# Swapping side chains on a minibinder for archaeal eS24

The target was the small ribosomal subunit protein eS24, from Archaea.

Target sequence: MNLEILDVRENNLIGRKEVRFRVLHEGRPTPTIESVKKALSAKLSSPLDSTIVVGLWSESGRPVTNGYARIYPSRKEAEFYEPEHTLRLNLPKEERAKALEELKRIRTERKAARRR

Starting minibinder: QERQRLLNRLAPRAFFEGQDTFFRTFPDSGVSPRERRRLLAAAGMRYDPRTGEARGDAAAAVRAFPELMSPRDAQRFLRILLRAQERLEARLQ

The predicted pose of the binder on its target:
Amino acid sequence: MNLEILDVRENNLIGRKEVRFRVLHEGRPTPTIESVKKALSAKLSSPLDSTIVVGLWSESGRPVTNGYARIYPSRKEAEFYEPEHTLRLNLPKEERAKALEELKRIRTERKAARRR
Amino acid sequence: QERQRLLNRLAPRAFFEGQDTFFRTFPDSGVSPRERRRLLAAAGMRYDPRTGEARGDAAAAVRAFPELMSPRDAQRFLRILLRAQERLEARLQ
Repeated sequence: MNLEILDVRENNLIGRKEVRFRVLHEGRPTPTIESVKKALSAKLSSPLDSTIVVGLWSESGRPVTNGYARIYPSRKEAEFYEPEHTLRLNLPKEERAKALEELKRIRTERKAARRR
Repeated sequence: QERQRLLNRLAPRAFFEGQDTFFRTFPDSGVSPRERRRLLAAAGMRYDPRTGEARGDAAAAVRAFPELMSPRDAQRFLRILLRAQERLEARLQ
């Protein structure tokens, strides 16, 4: 994967790195979040569990995908600061489906409990 | 590098703006004014109302304040802080 770091900002308010990057993928499909996480983690020597891809957006008609990621020192910080939907998007496909099912079950149980 | 320094200088301001908003909005959070002063002092956080300048270890304060809050209030606090930071940074642009 040809991943280029465009900017690294250290956020001194909450202790994370905010990274802008792009992926050049000539002759290949748009990269997945899962593949980008692995490439970023390797390139920046960051823990995979706390390397959070917030978004990817491809340029129309070009083999270029722009990205934004937040890198935390540990998984604990990532879980504290990141919203649930962002963490869910960063799970492998299998785990993401399980997490959605569990979330639906928990919400149903909470609604039932409140109606009592 | 130069942009990074400008953004870093805004973090303490963002903290003071955010905490003022949070405690005004949620006065029953359970963090007393005395506790706030103690936590700010421990992080070296200082605010000069004449210049609007702020200094200190904002990240240390952000780690310390939520420990005295419910999980819900801690999330509200964090959200308010990040919004304050976003607003201040937008003014630089």

Nothing here was tested at the bench: every structure and every effect on binding is a model's prediction.

## Step 1: Q4R/A11Y

Following Q4R/A11Y, predicted binding to the target was sharply reduced. In the binder's first helix, Q4 had hydrogen-bonded to the backbone of target E10, while A11 sat against the target's loop residues N12 and L13. With both swaps, the model could no longer place the binder reliably. A bulky tyrosine may have crowded the loop, but either swap could have been responsible, and neither was kept.

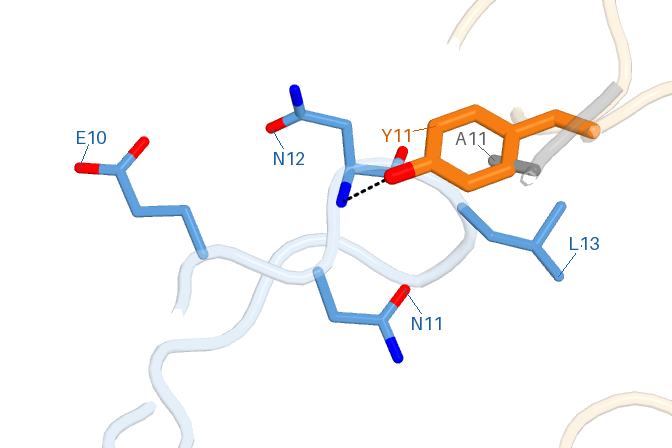
A11Y beside target E10, N11, N12 and L13, with the old side chain in gray, the new one in orange and target residues in blue. Dashes in these pictures mark polar contacts in a single prediction; a bond that most other predictions lack is treated as absent in the text.

## Step 2: E89W

Modeling suggested that, upon E89W, the binder retained its affinity for the target. E89, in the fourth helix, had formed a salt bridge with target R9, and tryptophan lay against that arginine instead. Aromatic rings often pair well with arginine, so one interaction may have compensated for the other. With no clear gain, E89 stayed.

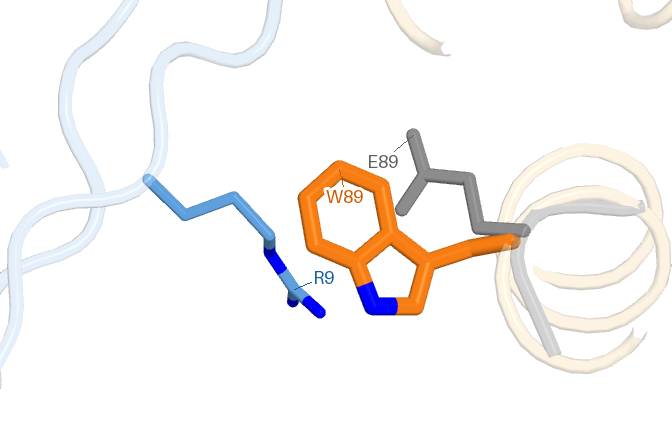
E89W near target R9, with the old binder overlaid on the new pose.

## Step 3: A59S

The thing to know about A59S is that it left the predicted interaction about where it was. A59, in the third helix, had only grazed target N12 and L13. The serine variant formed a hydrogen bond with N12, but it ran from backbone to backbone and did not use the new hydroxyl. The starting sequence remained the best design so far.

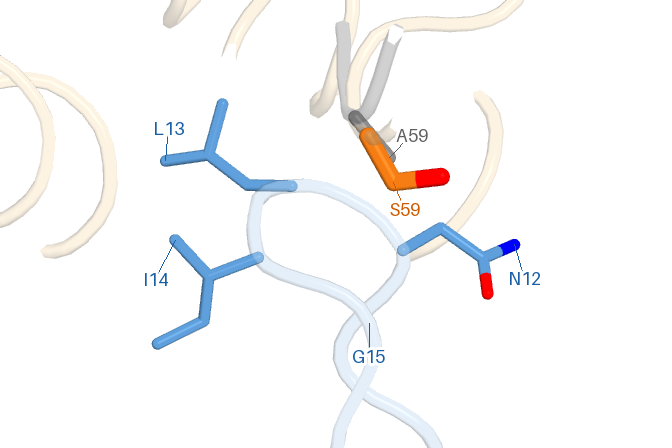
A59S alongside target N12, L13, I14 and G15.

## Step 4: L7A

Following L7A, modeled binding was reduced. The first-helix leucine had rested against target R9, which alanine could hardly reach. Binder N8 also stopped nestling against target N12, and binder V62 lost touch with target Y81. Shortening this side chain may have loosened the fit beyond its own neighborhood, and L7 was retained.

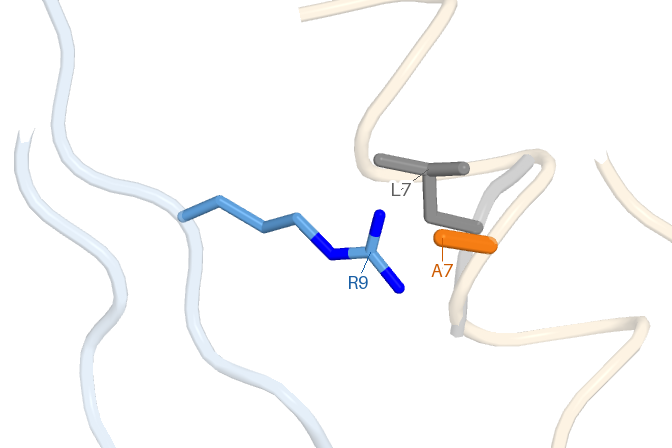
L7A next to target R9.

## Step 5: L78F

Modeling suggested that the binder's affinity held steady upon L78F. L78, in the fourth helix, had leaned on target Y81, and phenylalanine reached both Y81 and its helical neighbor F80. This aromatic patch seemed to have room for a ring without rewarding it, so leucine stayed.

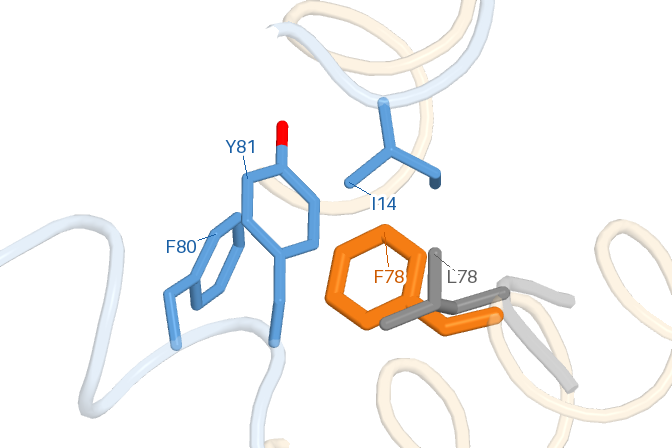
L78F among target I14, F80 and Y81.

## Step 6: L7Q/E89D

The thing to know about L7Q/E89D is that it was predicted to weaken the interaction. Both positions still engaged target R9, with glutamine lying against it and aspartate preserving the salt bridge. Elsewhere, binder Q4 gained a hydrogen bond to the backbone of target V8 but stopped resting on E10, and binder Q75 lost its bond to the backbone of target F80.

Together with L7A, this hinted that position 7 preferred leucine, although the shorter acid at 89 could also have contributed. The pair was dropped.

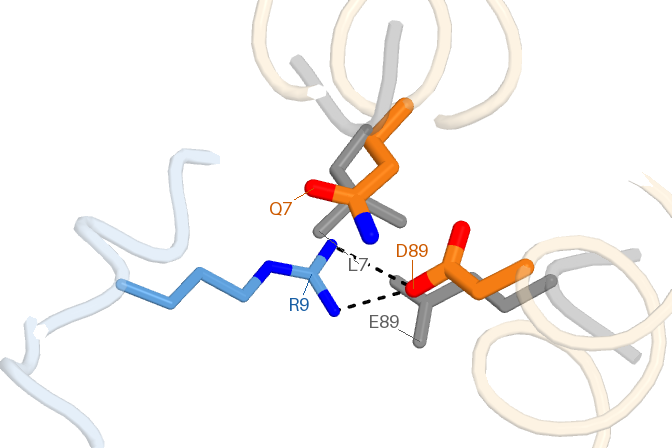
L7Q and E89D around target R9.

## Step 7: N8L

Following N8L, computed binding was reduced. N8, in the first helix, had both touched target N12 and hydrogen-bonded to it. Leucine kept the contact, but its side chain has no polar group to supply the bond. Binder Q4 also let go of target E10, and binder L7 of target R9. The asparagine, which stayed, probably helped hold this helix in position.

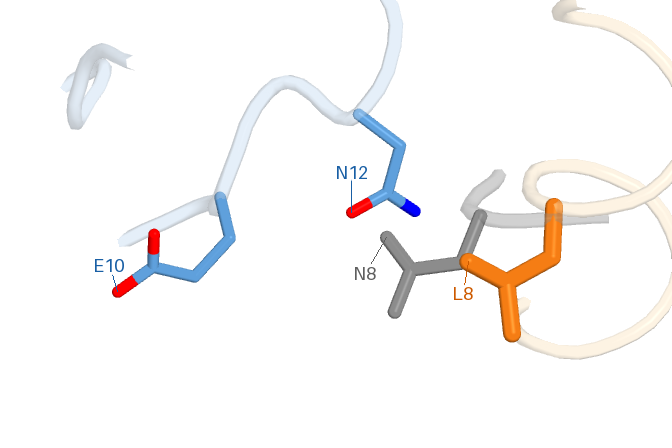
N8L near target E10 and N12.

## Step 8: Q4Y/L78Y

Modeling suggested that, upon Q4Y/L78Y, the binder kept roughly the same affinity. Y4 gave up glutamine's contacts with target E10, instead hydrogen-bonding to target D7 and lying against D7 and R9. Y78 met target Y81, as leucine had.

Binder N8 traded its earlier bond with N12 for bonds to the backbone of target E10 and N12, while binder Q75 lost its bond to the F80 backbone. The gains and losses may have canceled out, and neither swap was carried forward.

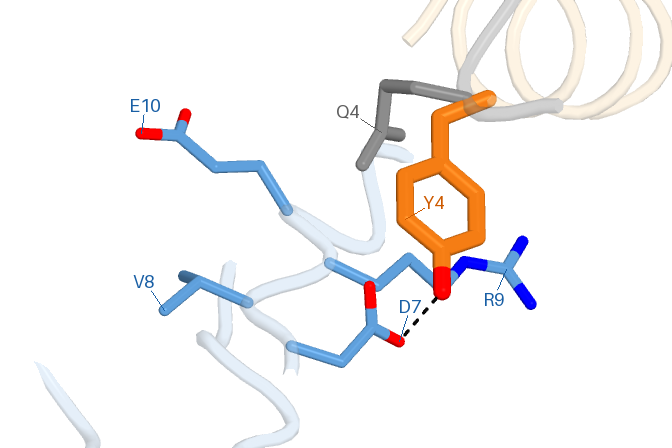
Q4Y beside target D7, V8, R9 and E10.

## Step 9: A11L

The thing to know about A11L is that it strengthened the predicted interaction. Leucine faced the same target residues as alanine, N12 and L13, but offered more nonpolar surface, which plausibly made a snugger fit against L13. That apparently outweighed the loss of close contact between binder N8 and target N12, and between binder V62 and target Y81. The A11L variant became the best design so far.

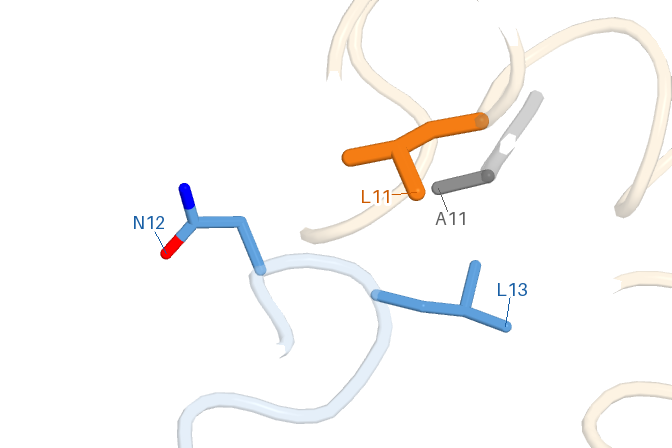
A11L against target N12 and L13.

## Step 10: Q85E

Following Q85E, predicted binding fell steeply. Q85, in the fourth helix, had hydrogen-bonded to target N11 and lain against L13. With glutamate there, the model found no convincing arrangement of the complex.

The two side chains are nearly the same shape, but glutamate cannot donate a hydrogen bond, and its charge is costly to bury beside a leucine. Either difference could explain the result. Q85 stayed.

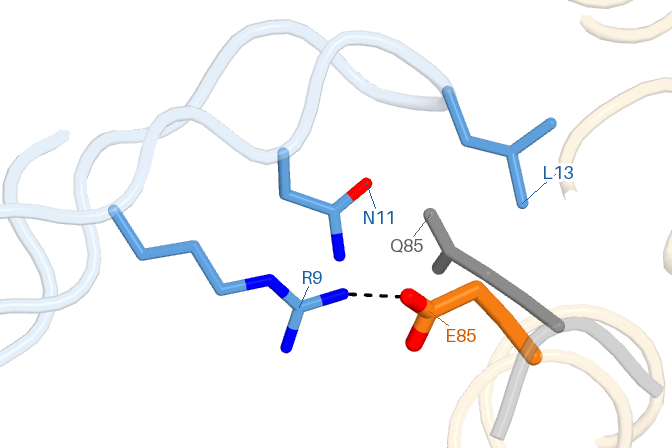
Q85E with target R9, N11 and L13.

## Step 11: A74R

Modeling suggested that, upon A74R, the binder gained affinity for the target. The local contacts did not explain why: alanine in the fourth helix had sat against target F80, whereas arginine only brushed it.

The wider interface did change. Binder N8 settled back against target N12, binder E67 reached F80, and binder Q75 reached P83. Meanwhile, binder R3 lost a salt bridge to target D7, and binder L7 and L78 drew away from R9 and F80, respectively. The benefit may have come from this overall reseating. A74R joined A11L in the best design so far.

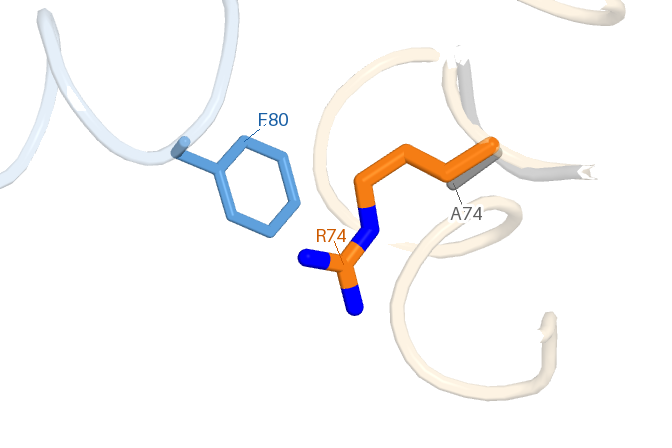
A74R near target F80, with the old binder overlaid on the new pose.

## Step 12: Q75R

The thing to know about Q75R is that it weakened the modeled interaction. Like glutamine, arginine at this fourth-helix position rested on P83, in a target loop. Binder V62 regained contact with target Y81, but binder E67 lost F80. A longer, charged side chain next to R74 may have unsettled the area, though the contacts gave no firm explanation. Q75 was retained.

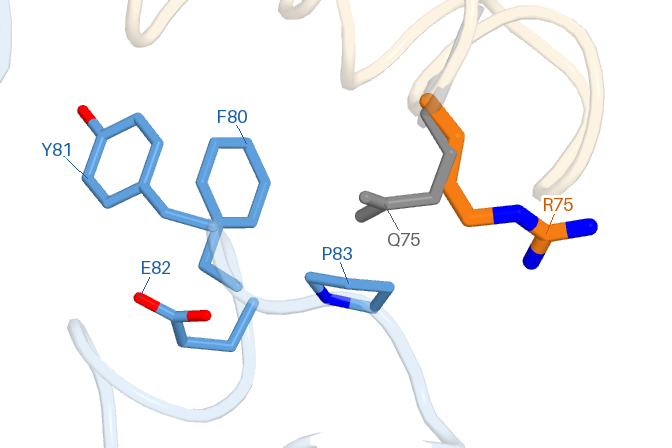
Q75R beside target F80, Y81, E82 and P83.

## Step 13: L82I

Following L82I, computed binding was greatly reduced. Both side chains at this fourth-helix position touched target I14, so the contacts alone did not account for the drop. Isoleucine branches closer to the backbone than leucine does, and that shape may have fitted poorly between the helix and the target's loop. Binder L82 stayed.

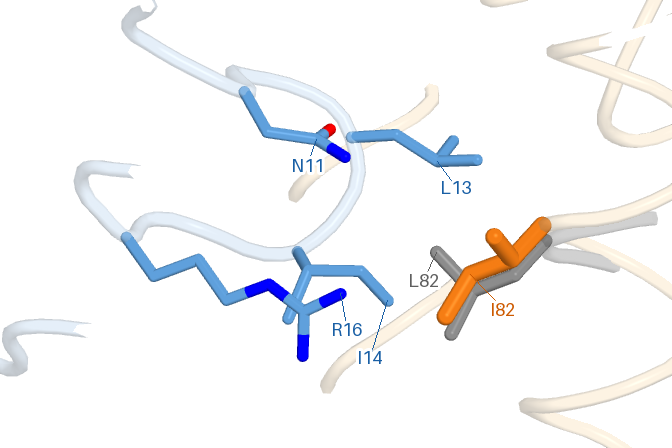
L82I among target N11, L13, I14 and R16.

## Step 14: V62S/L81V

Modeling suggested that the binder picked up affinity upon V62S/L81V. In the third helix, serine kept valine's contact with target L13. In the fourth, binder L81 had barely reached L13, whereas the shorter valine sat against it.

Smaller side chains may have let the target's leucine settle more closely between the helices, though neither swap was tested alone. Both were added to the best design so far.

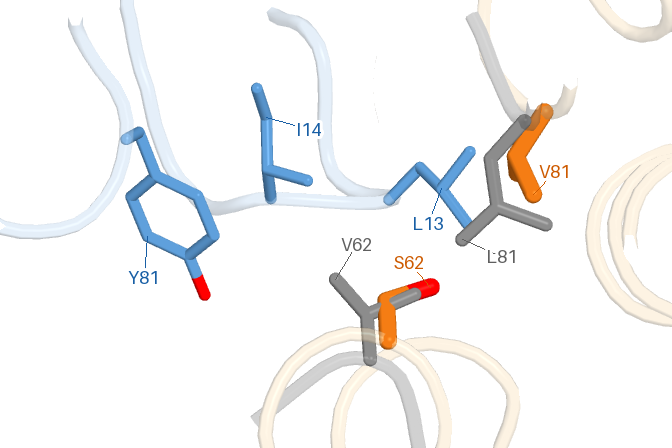
V62S and L81V around target L13, I14 and Y81.

## Step 15: A58W/S62L

The thing to know about A58W/S62L is that it was predicted to weaken the interaction severely. A58, in the third helix, had just skimmed target L13. Tryptophan pressed against it, and leucine at 62 touched it as serine had. So much added bulk probably overfilled the space around L13, although the cost could not be divided between the swaps. Both were discarded.

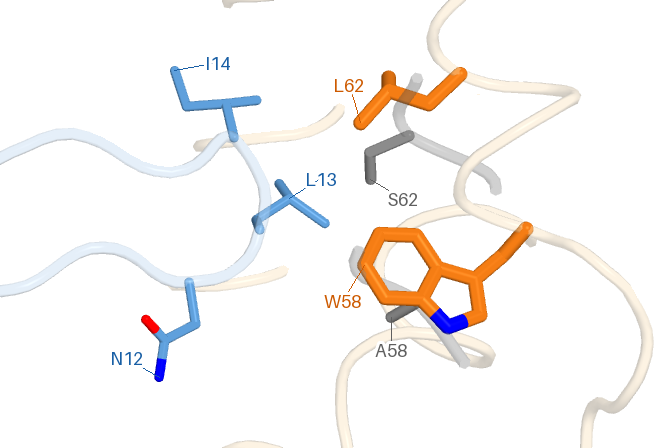
A58W and S62L near target N12, L13 and I14.

## Step 16: R74Y

Following R74Y, modeled binding dropped heavily. In the best design so far, R74 had come to rest against target F80, but tyrosine found no lasting contact with the target, and the binder shifted. Binder R3 picked up interactions with target D7 and R9, including a salt bridge to D7, while binder N8 and L11 both lost hold of target N12.

Since alanine and arginine had each been accommodated here, the rigid ring may have been the problem. R74 stayed.

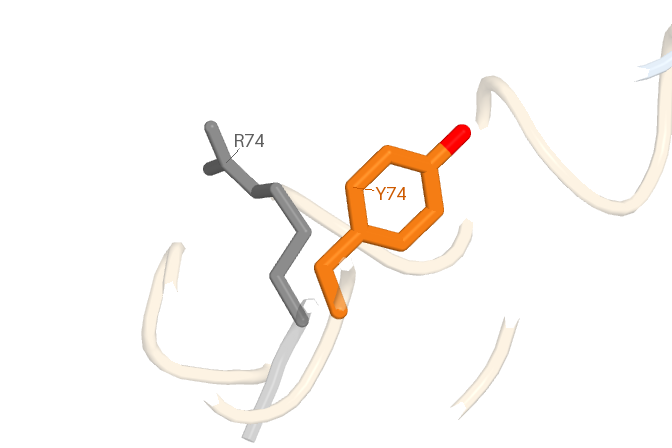
R74Y with the old binder overlaid on the new pose and no target residue close enough to draw.

## Step 17: N8Q/E67R

Modeling suggested that, upon N8Q/E67R, the binder lost affinity for the target. The longer glutamine scarcely met target N12 and lacked asparagine's hydrogen bond, while arginine in the third helix lay against target F80 as glutamate had. Binder Q4 lost its bond to the E10 backbone, binder R63 its salt bridge to target E77, and binder V81 its contact with L13.

The trouble at position 8 echoed N8L, but reversing the charge at 67 could also have mattered. Neither swap was kept.

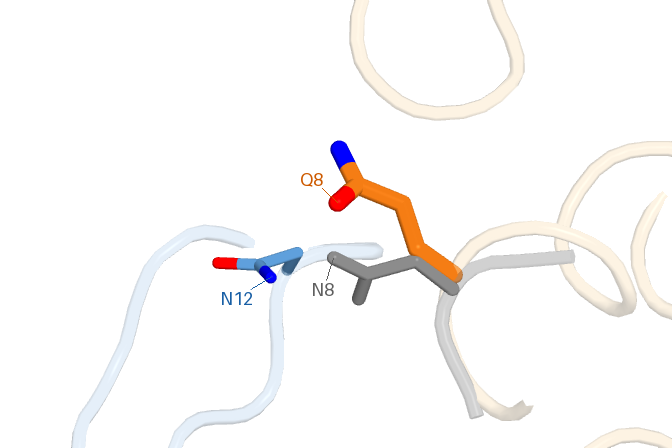
N8Q next to target N12.

## The final design

The best design overall carried A11L/V62S/A74R/L81V. It was predicted to bind far better than the starting minibinder, and the model was confident in its interface.

Final sequence: QERQRLLNRLLPRAFFEGQDTFFRTFPDSGVSPRERRRLLAAAGMRYDPRTGEARGDAAAASRAFPELMSPRDRQRFLRIVLRAQERLEARLQ

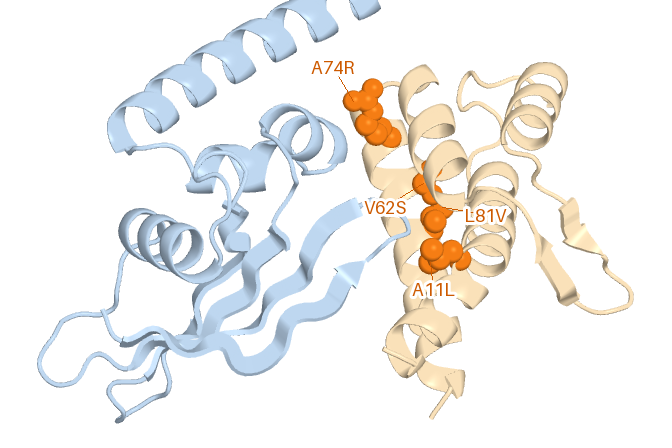
The final complex, with the target in pale blue, the binder in pale orange and side chains that differ from the start as orange spheres.

## What this target wants from a binder

The predictions favored a close, uncrowded fit around the target's N12–L13–I14 loop. That meant leucine at binder position 11, leucine at 82 against I14, and the smaller pair S62 and V81 around L13. They argued against isoleucine at 82 and against enlarging 58 and 62 together.

Beside that nonpolar center, the model favored neutral amides: binder N8 bonding to target N12, and binder Q85 to target N11. Glutamate at 85 was especially costly, and both designs that replaced N8 fared worse. Along the target's neighboring strand, binder Q4 bonded to the E10 backbone and binder E89 paired with R9, though both positions tolerated an aromatic ring. Leucine remained the safer choice at 7, while the Q4R/A11Y combination was one to avoid.

The other main site was the target's F80–Y81 patch. Binder R63, P66, E67 and R74 gathered around F80, with R63 also forming a salt bridge to target E77. Binder L78 covered Y81, where a ring brought no gain, and binder Q75 bonded to the Y81 backbone while resting on P83. Here the predictions favored arginine at 74 and glutamine at 75, and warned against tyrosine at the first and arginine at the second.